# An antibody Fv against a Micrococcaceae cupin protein

The starting design was an antibody Fv modelled against the strands and neighbouring loops of an (S)-ureidoglycine aminohydrolase cupin domain-containing protein from Micrococcaceae. Every structure and binding effect described here was computed, not measured.

Target sequence: MNTSTAPDPAPVRHRQRRTINTARIVLEHDPVPPGHVPGEPSSAAKRLGEIFGVEIGLWEMSQGAMSDVEAEELFVVLSGSATVQVHATNGFEAAELRLMPGTVCHLSEGMHTTWTLHEPLRKMYLVSAD

Starting design: VH: EVQLVQSGAEVKKPGSSVKVSCKASGYLLRSKSISWVRQAPGQGLEWMGEIRPKFRLKYYAQKFQGRVTITADESTSTAYMELSSLRSEDTAVYYCARAAGVSGAMLYWGQGTLVTVSS VL: NFMLTQPHSVSESPGKTVTISCTRSSGSIGDNSVQWYQQRPGSAPTTVIYRDSNRPSGVPDRFSGSIDSSSNSASLTISGLKTEDEADYYCQSVDDDTYVVVFGGGTKLTVL

Predicted structure:
Amino acid sequence: MNTSTAPDPAPVRHRQRRTINTARIVLEHDPVPPGHVPGEPSSAAKRLGEIFGVEIGLWEMSQGAMSDVEAEELFVVLSGSATVQVHATNGFEAAELRLMPGTVCHLSEGMHTTWTLHEPLRKMYLVSAD
Amino acid sequence: EVQLVQSGAEVKKPGSSVKVSCKASGYLLRSKSISWVRQAPGQGLEWMGEIRPKFRLKYYAQKFQGRVTITADESTSTAYMELSSLRSEDTAVYYCARAAGVSGAMLYWGQGTLVTVSS
Amino acid sequence: NFMLTQPHSVSESPGKTVTISCTRSSGSIGDNSVQWYQQRPGSAPTTVIYRDSNRPSGVPDRFSGSIDSSSNSASLTISGLKTEDEADYYCQSVDDDTYVVVFGGGTKLTVL
């Protein structure tokens, strides 16, 4: 007869998400800007989690263009390609940022940008959780 | 310095809609979440939904899905909650609150908007 | 989604200590942050505790929050009770899988 003297396992914590496969996440889009106009892009986002006071999530947009005033953000491009024009205003110099899978990018609060997506793009964003 | 100022009280008939505004000052509306919470007379707090304007993240409580629409206007720093097909049970004080990211902590509250639904 | 259960009412004398419980029905209380709000009659809620145990600026240190994994609950403790502490208190958490904000049913604190 086999008998085990191993200690009882610690109580299992309930539901803890250890992994998220972002490649399997399908998001429902809304128009950008609000209101449907043929040929205008659409976008979607989803919160994924938080650690160290940083919220992570997904953002994606269909092919097209949009302008934005940015919040402080880091992101990693997961798929797609885009060009981001940073405009010379609000204390920032003009710049052209080329985005492709694997690009890590930092956007500063107050940047005025124009995004041109050459194909649908998905990024993982990192922002202040507070 | 952060303030959320809501629109005034409203009296509505059953079957109509109400749109409550929440004007934010002291921070950039686009970068933070606005949550909507209501409280019927003598009752507890009931969450209705939330928006994070920058990413157009929207969440609605299942109870209100299909009747509630939450929006934000960045140019006026104003969030809106619209509730349609009103009934007497929708009589409540409606609050907006700035909610922290994933934790949902609501550190800043509007003053509340009384909506009365009566014939 | 889970529910948060609070006692309907609690009472205690000025100068004493009261504890208000907030029990989570499913999943672990420790999986998601717990907030506590105070609401006086006719007023909007105000935050007294966020992220389990943090006090916003201006909240006296006689307010404290704690988590008890064994009872799957959070607690708000108010020591040195004052008559001005008489109010309704709500706990709140988030089911972050679906992002649903959950409030407890509220507790009326009477200071006699």
């Amino acid at each position: 007869m086999n008998t085990s003297t191993a200690p009882d396992p610690a109580p299992v914590r309930h539901r803890q998400r250890r992994t998220i496969n972002t490649a399997r996440i399908v998001l429902e889009h809304d128009p950008v800007p609000p209101g449907h106009v043929p040929g205008e892009p659409s976008s979607a986002a989803k919160r994924l989690g938080e650690i160290f006071g940083v919220e992570i999530g997904l953002w994606e947009m269909s092919q097209g263009a949009m302008s934005d005033v940015e919040a402080e953000e880091l992101f990693v491009v997961l798929s797609g390609s885009a060009t981001v024009q940073v405009h010379a205003t609000n204390g920032f110099e003009a710049a052209e940022l080329r985005l492709m899978p694997g690009t890590v990018c930092h956007l500063s609060e107050g940047m005025h940008t124009t995004w041109t997506l050459h194909e649908p793009l998905r990024k993982m964003y990192l922002v202040s959780a507070d | 310095e952060v303030q959320l100022v809501q629109s005034g009280a409203e009296v509505k008939k059953p079957g109509s809609s109400v749109k409550v505004s929440c004007k934010a000052s002291g921070y950039l509306l686009r970068s933070k979440s606005i949550s909507w919470v209501r409280q019927a007379p003598g009752q507890g707090l009931e969450w209705m939904g939330e928006i994070r304007p920058k990413f157009r993240l929207k969440y609605y409580a299942q109870k209100f899905q299909g009747r509630v629409t939450i929006t934000a206007d960045e140019s006026t720093s104003t969030a809106y909650m619209e509730l349609s097909s009103l009934r007497s049970e929708d009589t409540a004080v409606y609050y907006c609150a700035r909610a922290a990211g994933v934790s949902g902590a609501m550190l800043y509250w509007g003053q509340g908007t009384l909506v009365t639904v009566s014939s | 989604n889970f529910m948060l259960t609070q006692p309907h009412s609690v009472s205690e004398s000025p100068g004493k200590t009261v504890t208000i419980s907030c029990t989570r029905s499913s999943g672990s209380i420790g999986d998601n942050s717990v907030q506590w709000y105070q609401q006086r009659p006719g007023s909007a809620p105000t935050t007294v505790i966020y992220r389990d145990s943090n006090r916003p600026s201006g909240v006296p240190d006689r307010f404290s929050g704690s988590i008890d994994s064994s009872s799957n609950s959070a607690s708000l403790t108010i020591s040195g009770l004052k008559t001005e502490d008489e109010a309704d208190y709500y706990c709140q958490s988030v089911d972050d899988d679906t992002y649903v904000v959950v409030f407890g049913g509220g507790t009326k604190l009477t200071v006699l």

Numbering runs sequentially along each chain. Binder residues are marked VH or VL, and unmarked residues belong to the target.

VH supplied most of the interface. In CDR-H1, VH Arg30 formed a salt bridge with Asp68. In CDR-H2, VH Arg52 paired with Glu55, VH Lys54 reached Asp68, Glu70 and Glu73, and VH Phe55 lay against Trp59, Glu73, Tyr125 and Val127. CDR-H3 ran past Ala129 and Asp130 at the target's C terminus, while VH Glu50 and VL Tyr99 converged on Arg47. Each variant was compared with the working design, meaning the best one up to that point.

## CDR-L3 and CDR-H3, from Arg47 to the C terminus

Against the target, the VL Y99W variant was predicted to perform on par with the starting design. VL Tyr99 had rested against Arg47 and hydrogen-bonded to it, whereas tryptophan kept only the packing. The pose shifted, bringing VH Arg52 and VH Val102 against Arg47 but breaking the salt bridge from VH Lys54 to Asp68. Gains and losses apparently balanced, and the working design kept its tyrosine.

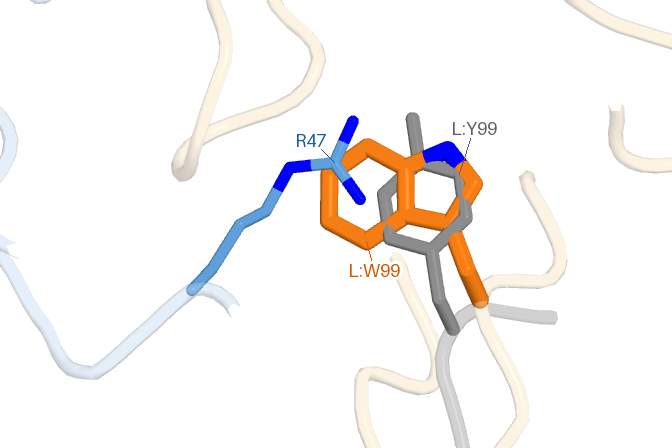
VL Y99W beside target Arg47, with the old side chain in gray, the new one in orange and the target in blue. Throughout, dashed lines are the polar contacts of just the one model drawn; the discussion ignores those that don't recur across predictions.

Introducing VH A100D sharply decreased the predicted affinity. VH Ala100 had sat against Asp130, and with aspartate there the complex could not be modelled reliably, so there were no new contacts to inspect. Repulsion between neighbouring carboxylates was a plausible cause, though the extra bulk may also have mattered. Alanine stayed.

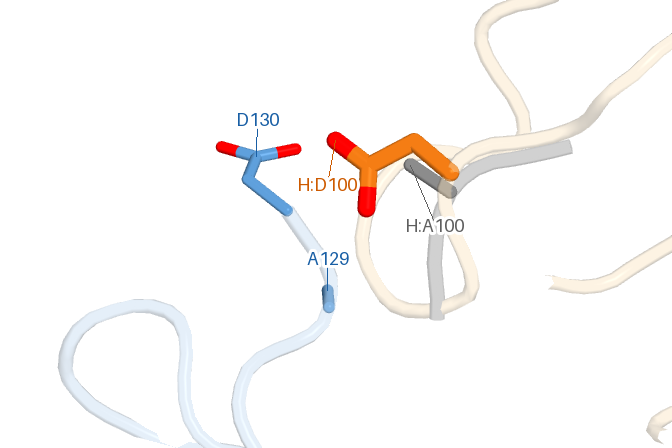
VH A100D with target Ala129 and Asp130.

## CDR-H1 near Asp68 and Glu109

Compared with the working design, VH R30N gave much stronger predicted binding. Asparagine replaced the arginine's salt bridge to Asp68 with a hydrogen bond and preserved the bond to the Val69 backbone. VH Leu28 and the framework residue VH Glu74 also settled against Val69. Farther away, VH Arg52 lost its close approach to the like-charged Arg47, although VH Lys54 gave up Glu73 and came near Lys123.

The shorter amide probably let the loop sit more snugly while still satisfying its polar partners. An exposed salt bridge often contributes little, because both charges must shed water to form it. This variant became the working design.

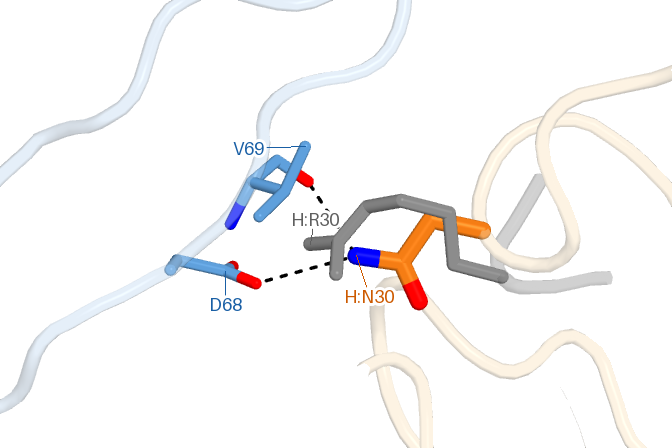
VH R30N with target Asp68 and Val69.

The VH S31D variant performed far worse than the working design in the predictions. VH Ser31 had only grazed Ala71 and Glu109, whereas aspartate pressed against them and placed its negative charge beside that of Glu109. VH Lys54 regained Glu73, but VH Arg56 lost Pro33. Crowding, compounded by repulsion, was the likely cost, and the substitution was dropped.

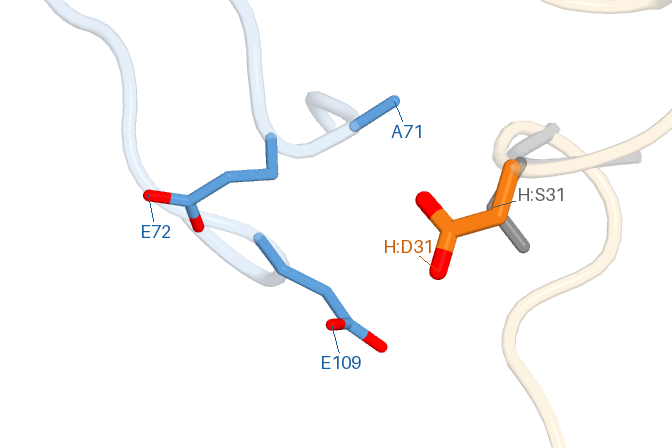
VH S31D with target Ala71, Glu72 and Glu109.

Introducing VH S31M greatly lowered the computed affinity. Methionine likewise turned the serine's glancing contact into packing against Ala71 and Glu109. The pose shifted, and although VH Glu50 gained a salt bridge to Arg47, VH Asn30 lost its hydrogen bond to Asp68 and VH Leu28 left Val69. Since a neutral replacement also fared badly, limited room seemed a better common explanation than charge. Serine was retained.

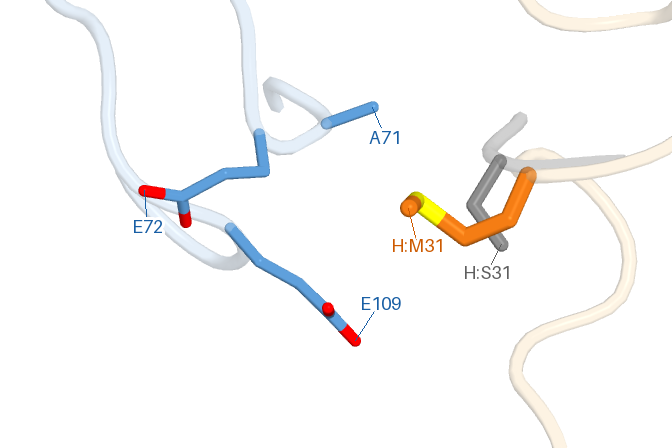
VH S31M with target Ala71, Glu72 and Glu109.

## CDR-H2 at Trp59 and Tyr125

Set against the working design, VH F55P was predicted to bind far more weakly. The phenylalanine had covered Trp59, Glu73, Tyr125 and Val127, and the proline variant yielded no dependable binding geometry. Proline could hardly have spanned that surface, and its constrained backbone may also have distorted the loop. It was not carried forward.

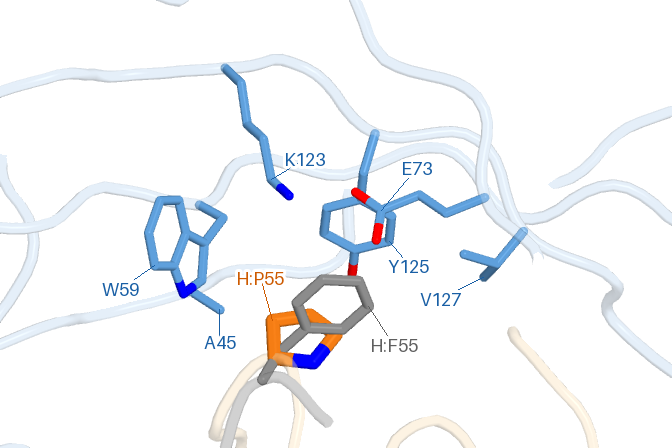
VH F55P with target residues including Trp59, Glu73, Tyr125 and Val127.

## CDR-L1 and the N-terminal segment

The VL G27E variant was expected to perform about as well as the working design. Neither glycine nor glutamate made a persistent contact with the target. A salt bridge appeared elsewhere, between VL Arg51 and target Glu50, without evident benefit. The position seemed to lie outside the interface proper, and glycine stayed.

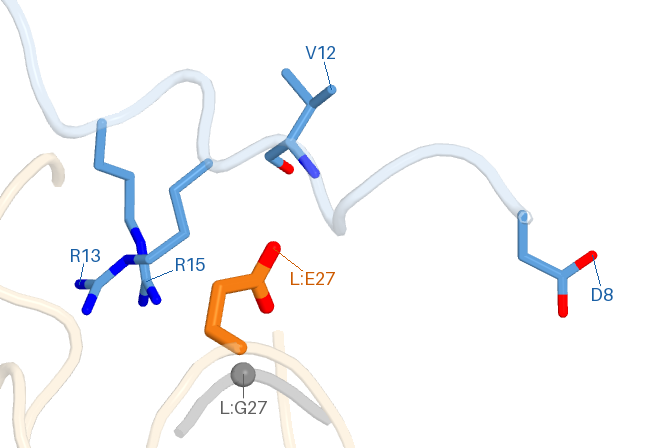
VL G27E with target Asp8, Val12, Arg13 and Arg15.

## Along CDR-H2

Introducing VH L57A left the predicted affinity essentially unchanged. Leucine had lain along Ala45, Lys46 and Arg47, while alanine scarcely reached Ala45. As the Fv shifted, VH Phe55 lost Glu73 and Val127, but VH Lys32 gained a hydrogen bond to Ser128, and VH Ser33 and VH Glu50 engaged Arg47. These polar contacts may have compensated for the lost packing. The working design kept leucine.

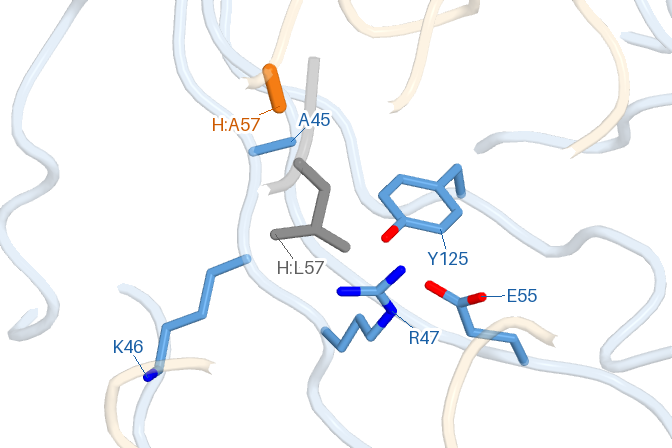
VH L57A with target residues including Ala45, Lys46 and Arg47.

Relative to the working design, VH F55M gave much weaker modelled binding. In a shifted pose, methionine touched Ala45 and Tyr125 but lacked the ring's contacts with Trp59, Glu73 and Val127, and VH Arg52 moved close to Arg47. Together with the proline result, this suggested that the site needed a broad, flat side chain and that hydrophobicity alone was insufficient. Phenylalanine stayed.

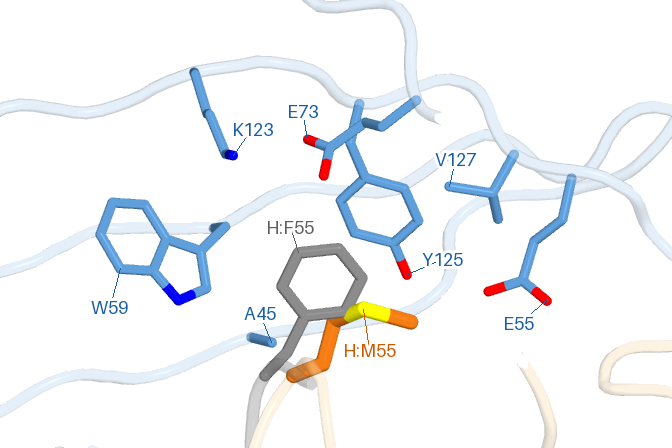
VH F55M with target residues including Ala45, Trp59, Glu73, Tyr125 and Val127.

The VH R56H variant was predicted to perform worse than the working design. Arginine had leaned on Pro33, and histidine touched Val32 as well. However, the pose moved, drawing VH Phe55 off Glu73 and Val127 and putting VH Arg52 near Arg47. Those changes may have outweighed the gains, but VH L57A had tolerated the same loss of ring contacts, so the explanation was incomplete. Arginine was retained.

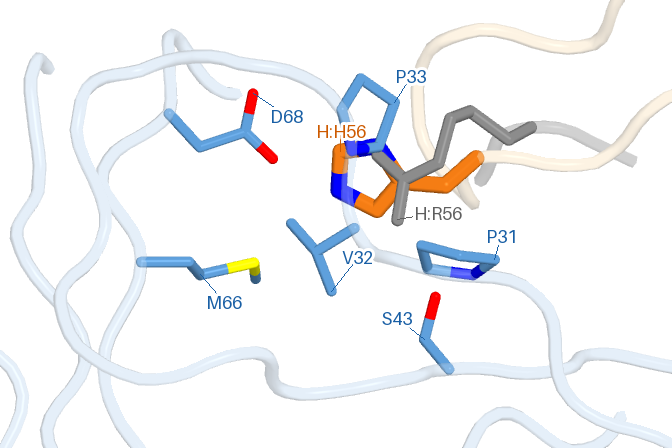
VH R56H with target residues including Pro31, Val32 and Pro33.

## CDR-H3 near Ala129

Introducing VH G101W caused a large drop in predicted affinity. Glycine had made a backbone-to-backbone hydrogen bond with Ala129, which tryptophan kept while adding packing against Val127. VH Val102 also bonded to the Ala129 backbone, and VH Arg52 approached Arg47. These contacts did not explain so large a loss. The indole may have been too bulky, or the loop may have needed glycine's conformational freedom. The substitution was discarded.

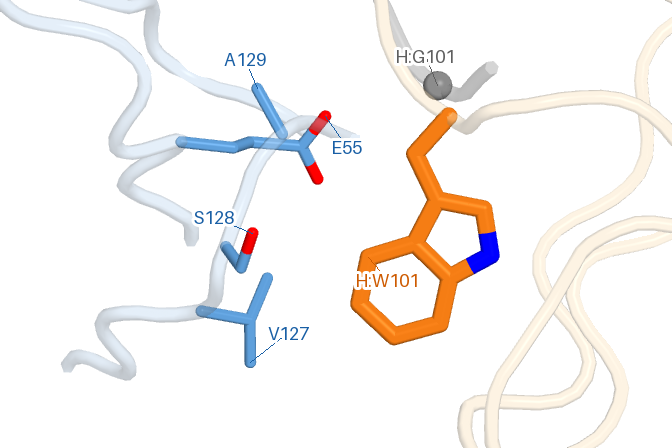
VH G101W with target Glu55, Val127, Ser128 and Ala129.

VH V102I and the working design were roughly equivalent in predicted binding. Valine had contacted target Glu50 and Ala129, while isoleucine lay against target Arg47, Gly49 and Glu50. VH Ser33 and VH Glu50 picked up Arg47, but the positive charge of VH Arg52 also came near it. The extra carbon seemed to redistribute contacts with no net gain, so valine stayed.

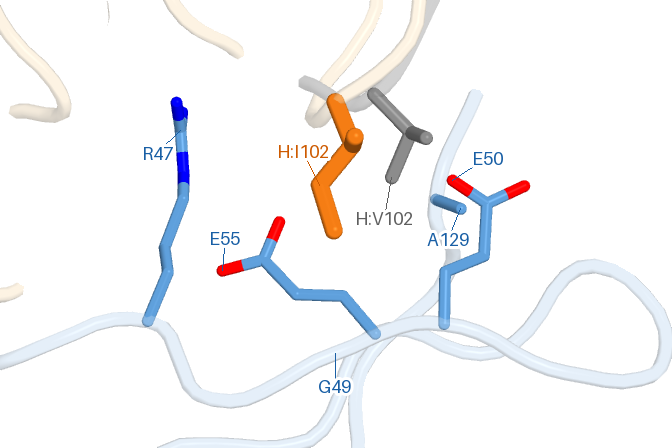
VH V102I with target Arg47, Gly49, Glu50, Glu55 and Ala129.

## CDR-H2 and CDR-L3 around Arg47

Against the target, the VH R52F variant was predicted to outperform the working design. The arginine's salt bridge to Glu55 gave way to packing of the phenyl ring on Val127. The pose shifted, with VH Ser31 settling on Ala71, VH Lys32 bonding to the Ser128 backbone and VH Ser33 to Arg47, while VH Val102 left Ala129.

In several earlier models VH Arg52 had sat close to Arg47, so its salt bridge may have come at an electrostatic price. A neutral ring would have avoided that price while covering nonpolar surface. This variant, which also carried VH R30N, became the working design.

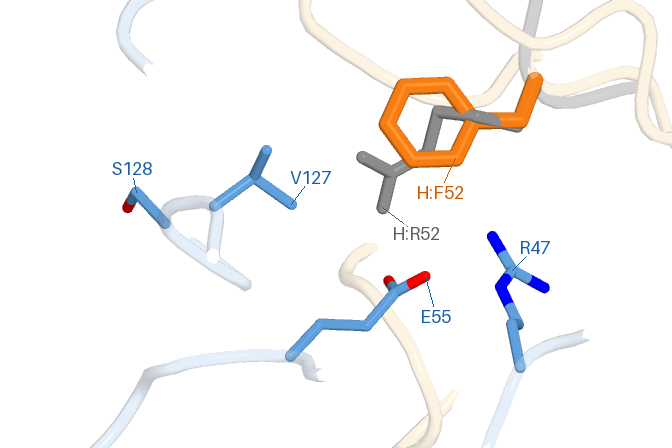
VH R52F with target Arg47, Glu55, Val127 and Ser128.

Introducing VL Y99W into this background increased the predicted affinity. Tyrosine had packed against Arg47 and hydrogen-bonded to it. Tryptophan bonded to the Arg47 backbone and extended the packing along Leu48 and Gly49. VH Tyr59 and VH Gly101 gained hydrogen bonds to Arg47, although the backbones of VH Val102 and VH Ser103 lost theirs to target Glu50.

The same substitution had been neutral in the starting design. The intervening VH substitutions probably positioned the Fv so that the larger ring could lie along the strand, but no variant showed whether VH R30N, VH R52F or the pair was responsible. Tryptophan was kept.

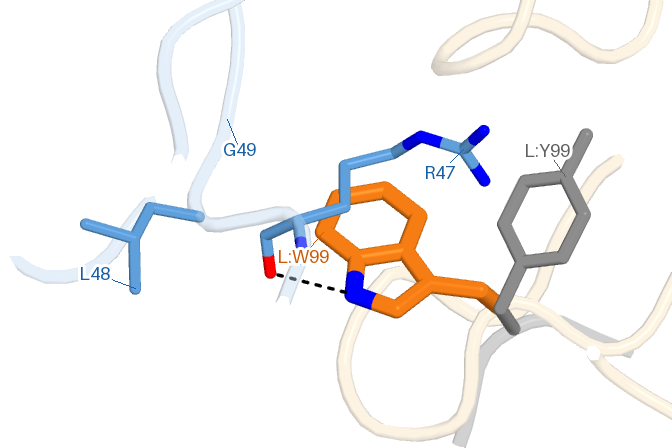
VL Y99W with target Arg47, Leu48 and Gly49.

## The interface as a whole

The best design overall was VH R30N + VH R52F + VL Y99W. It was predicted to bind far better than the start, and its interface was modelled with confidence.

Final design: VH: EVQLVQSGAEVKKPGSSVKVSCKASGYLLNSKSISWVRQAPGQGLEWMGEIFPKFRLKYYAQKFQGRVTITADESTSTAYMELSSLRSEDTAVYYCARAAGVSGAMLYWGQGTLVTVSS VL: NFMLTQPHSVSESPGKTVTISCTRSSGSIGDNSVQWYQQRPGSAPTTVIYRDSNRPSGVPDRFSGSIDSSSNSASLTISGLKTEDEADYYCQSVDDDTWVVVFGGGTKLTVL

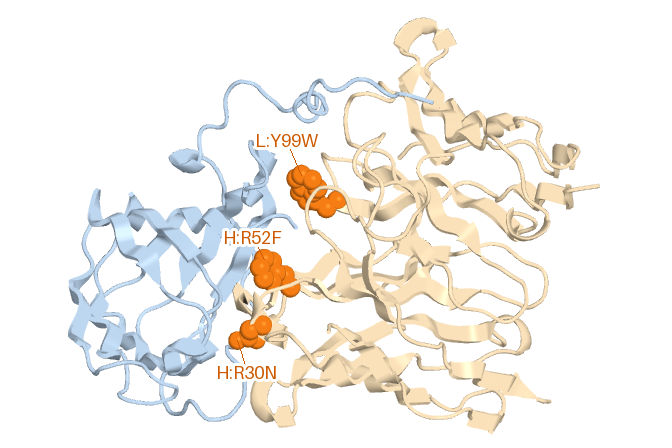
The final complex, with the target in pale blue, the binder in pale orange and the side chains of VH R30N + VH R52F + VL Y99W as orange spheres.

For this target, the predictions favoured aromatic side chains against the strands: VH Phe55 over Trp59, Tyr125 and Val127, VH Phe52 on Val127 and, with the VH substitutions present, VL Trp99 along Arg47 to Gly49. At Asp68 and Val69 they preferred the short, neutral hydrogen bonding of VH Asn30 to arginine. Complementary charges completed the modelled interface, with VH Lys54 at Asp68 and Glu70, VH Glu50 at Arg47, and VL Arg51 at target Glu50 and Asp130, though no variant tested those positions.

The predictions also favoured keeping VH Ser31, VH Ala100 and VH Gly101 small, and VH Arg56 over histidine, while VH Leu57, VH Val102 and VL Gly27 each tolerated the replacement tried. They argued against acidic groups beside Glu109 or Asp130, a positive charge crowding Arg47, and loss of the VH Phe55 ring.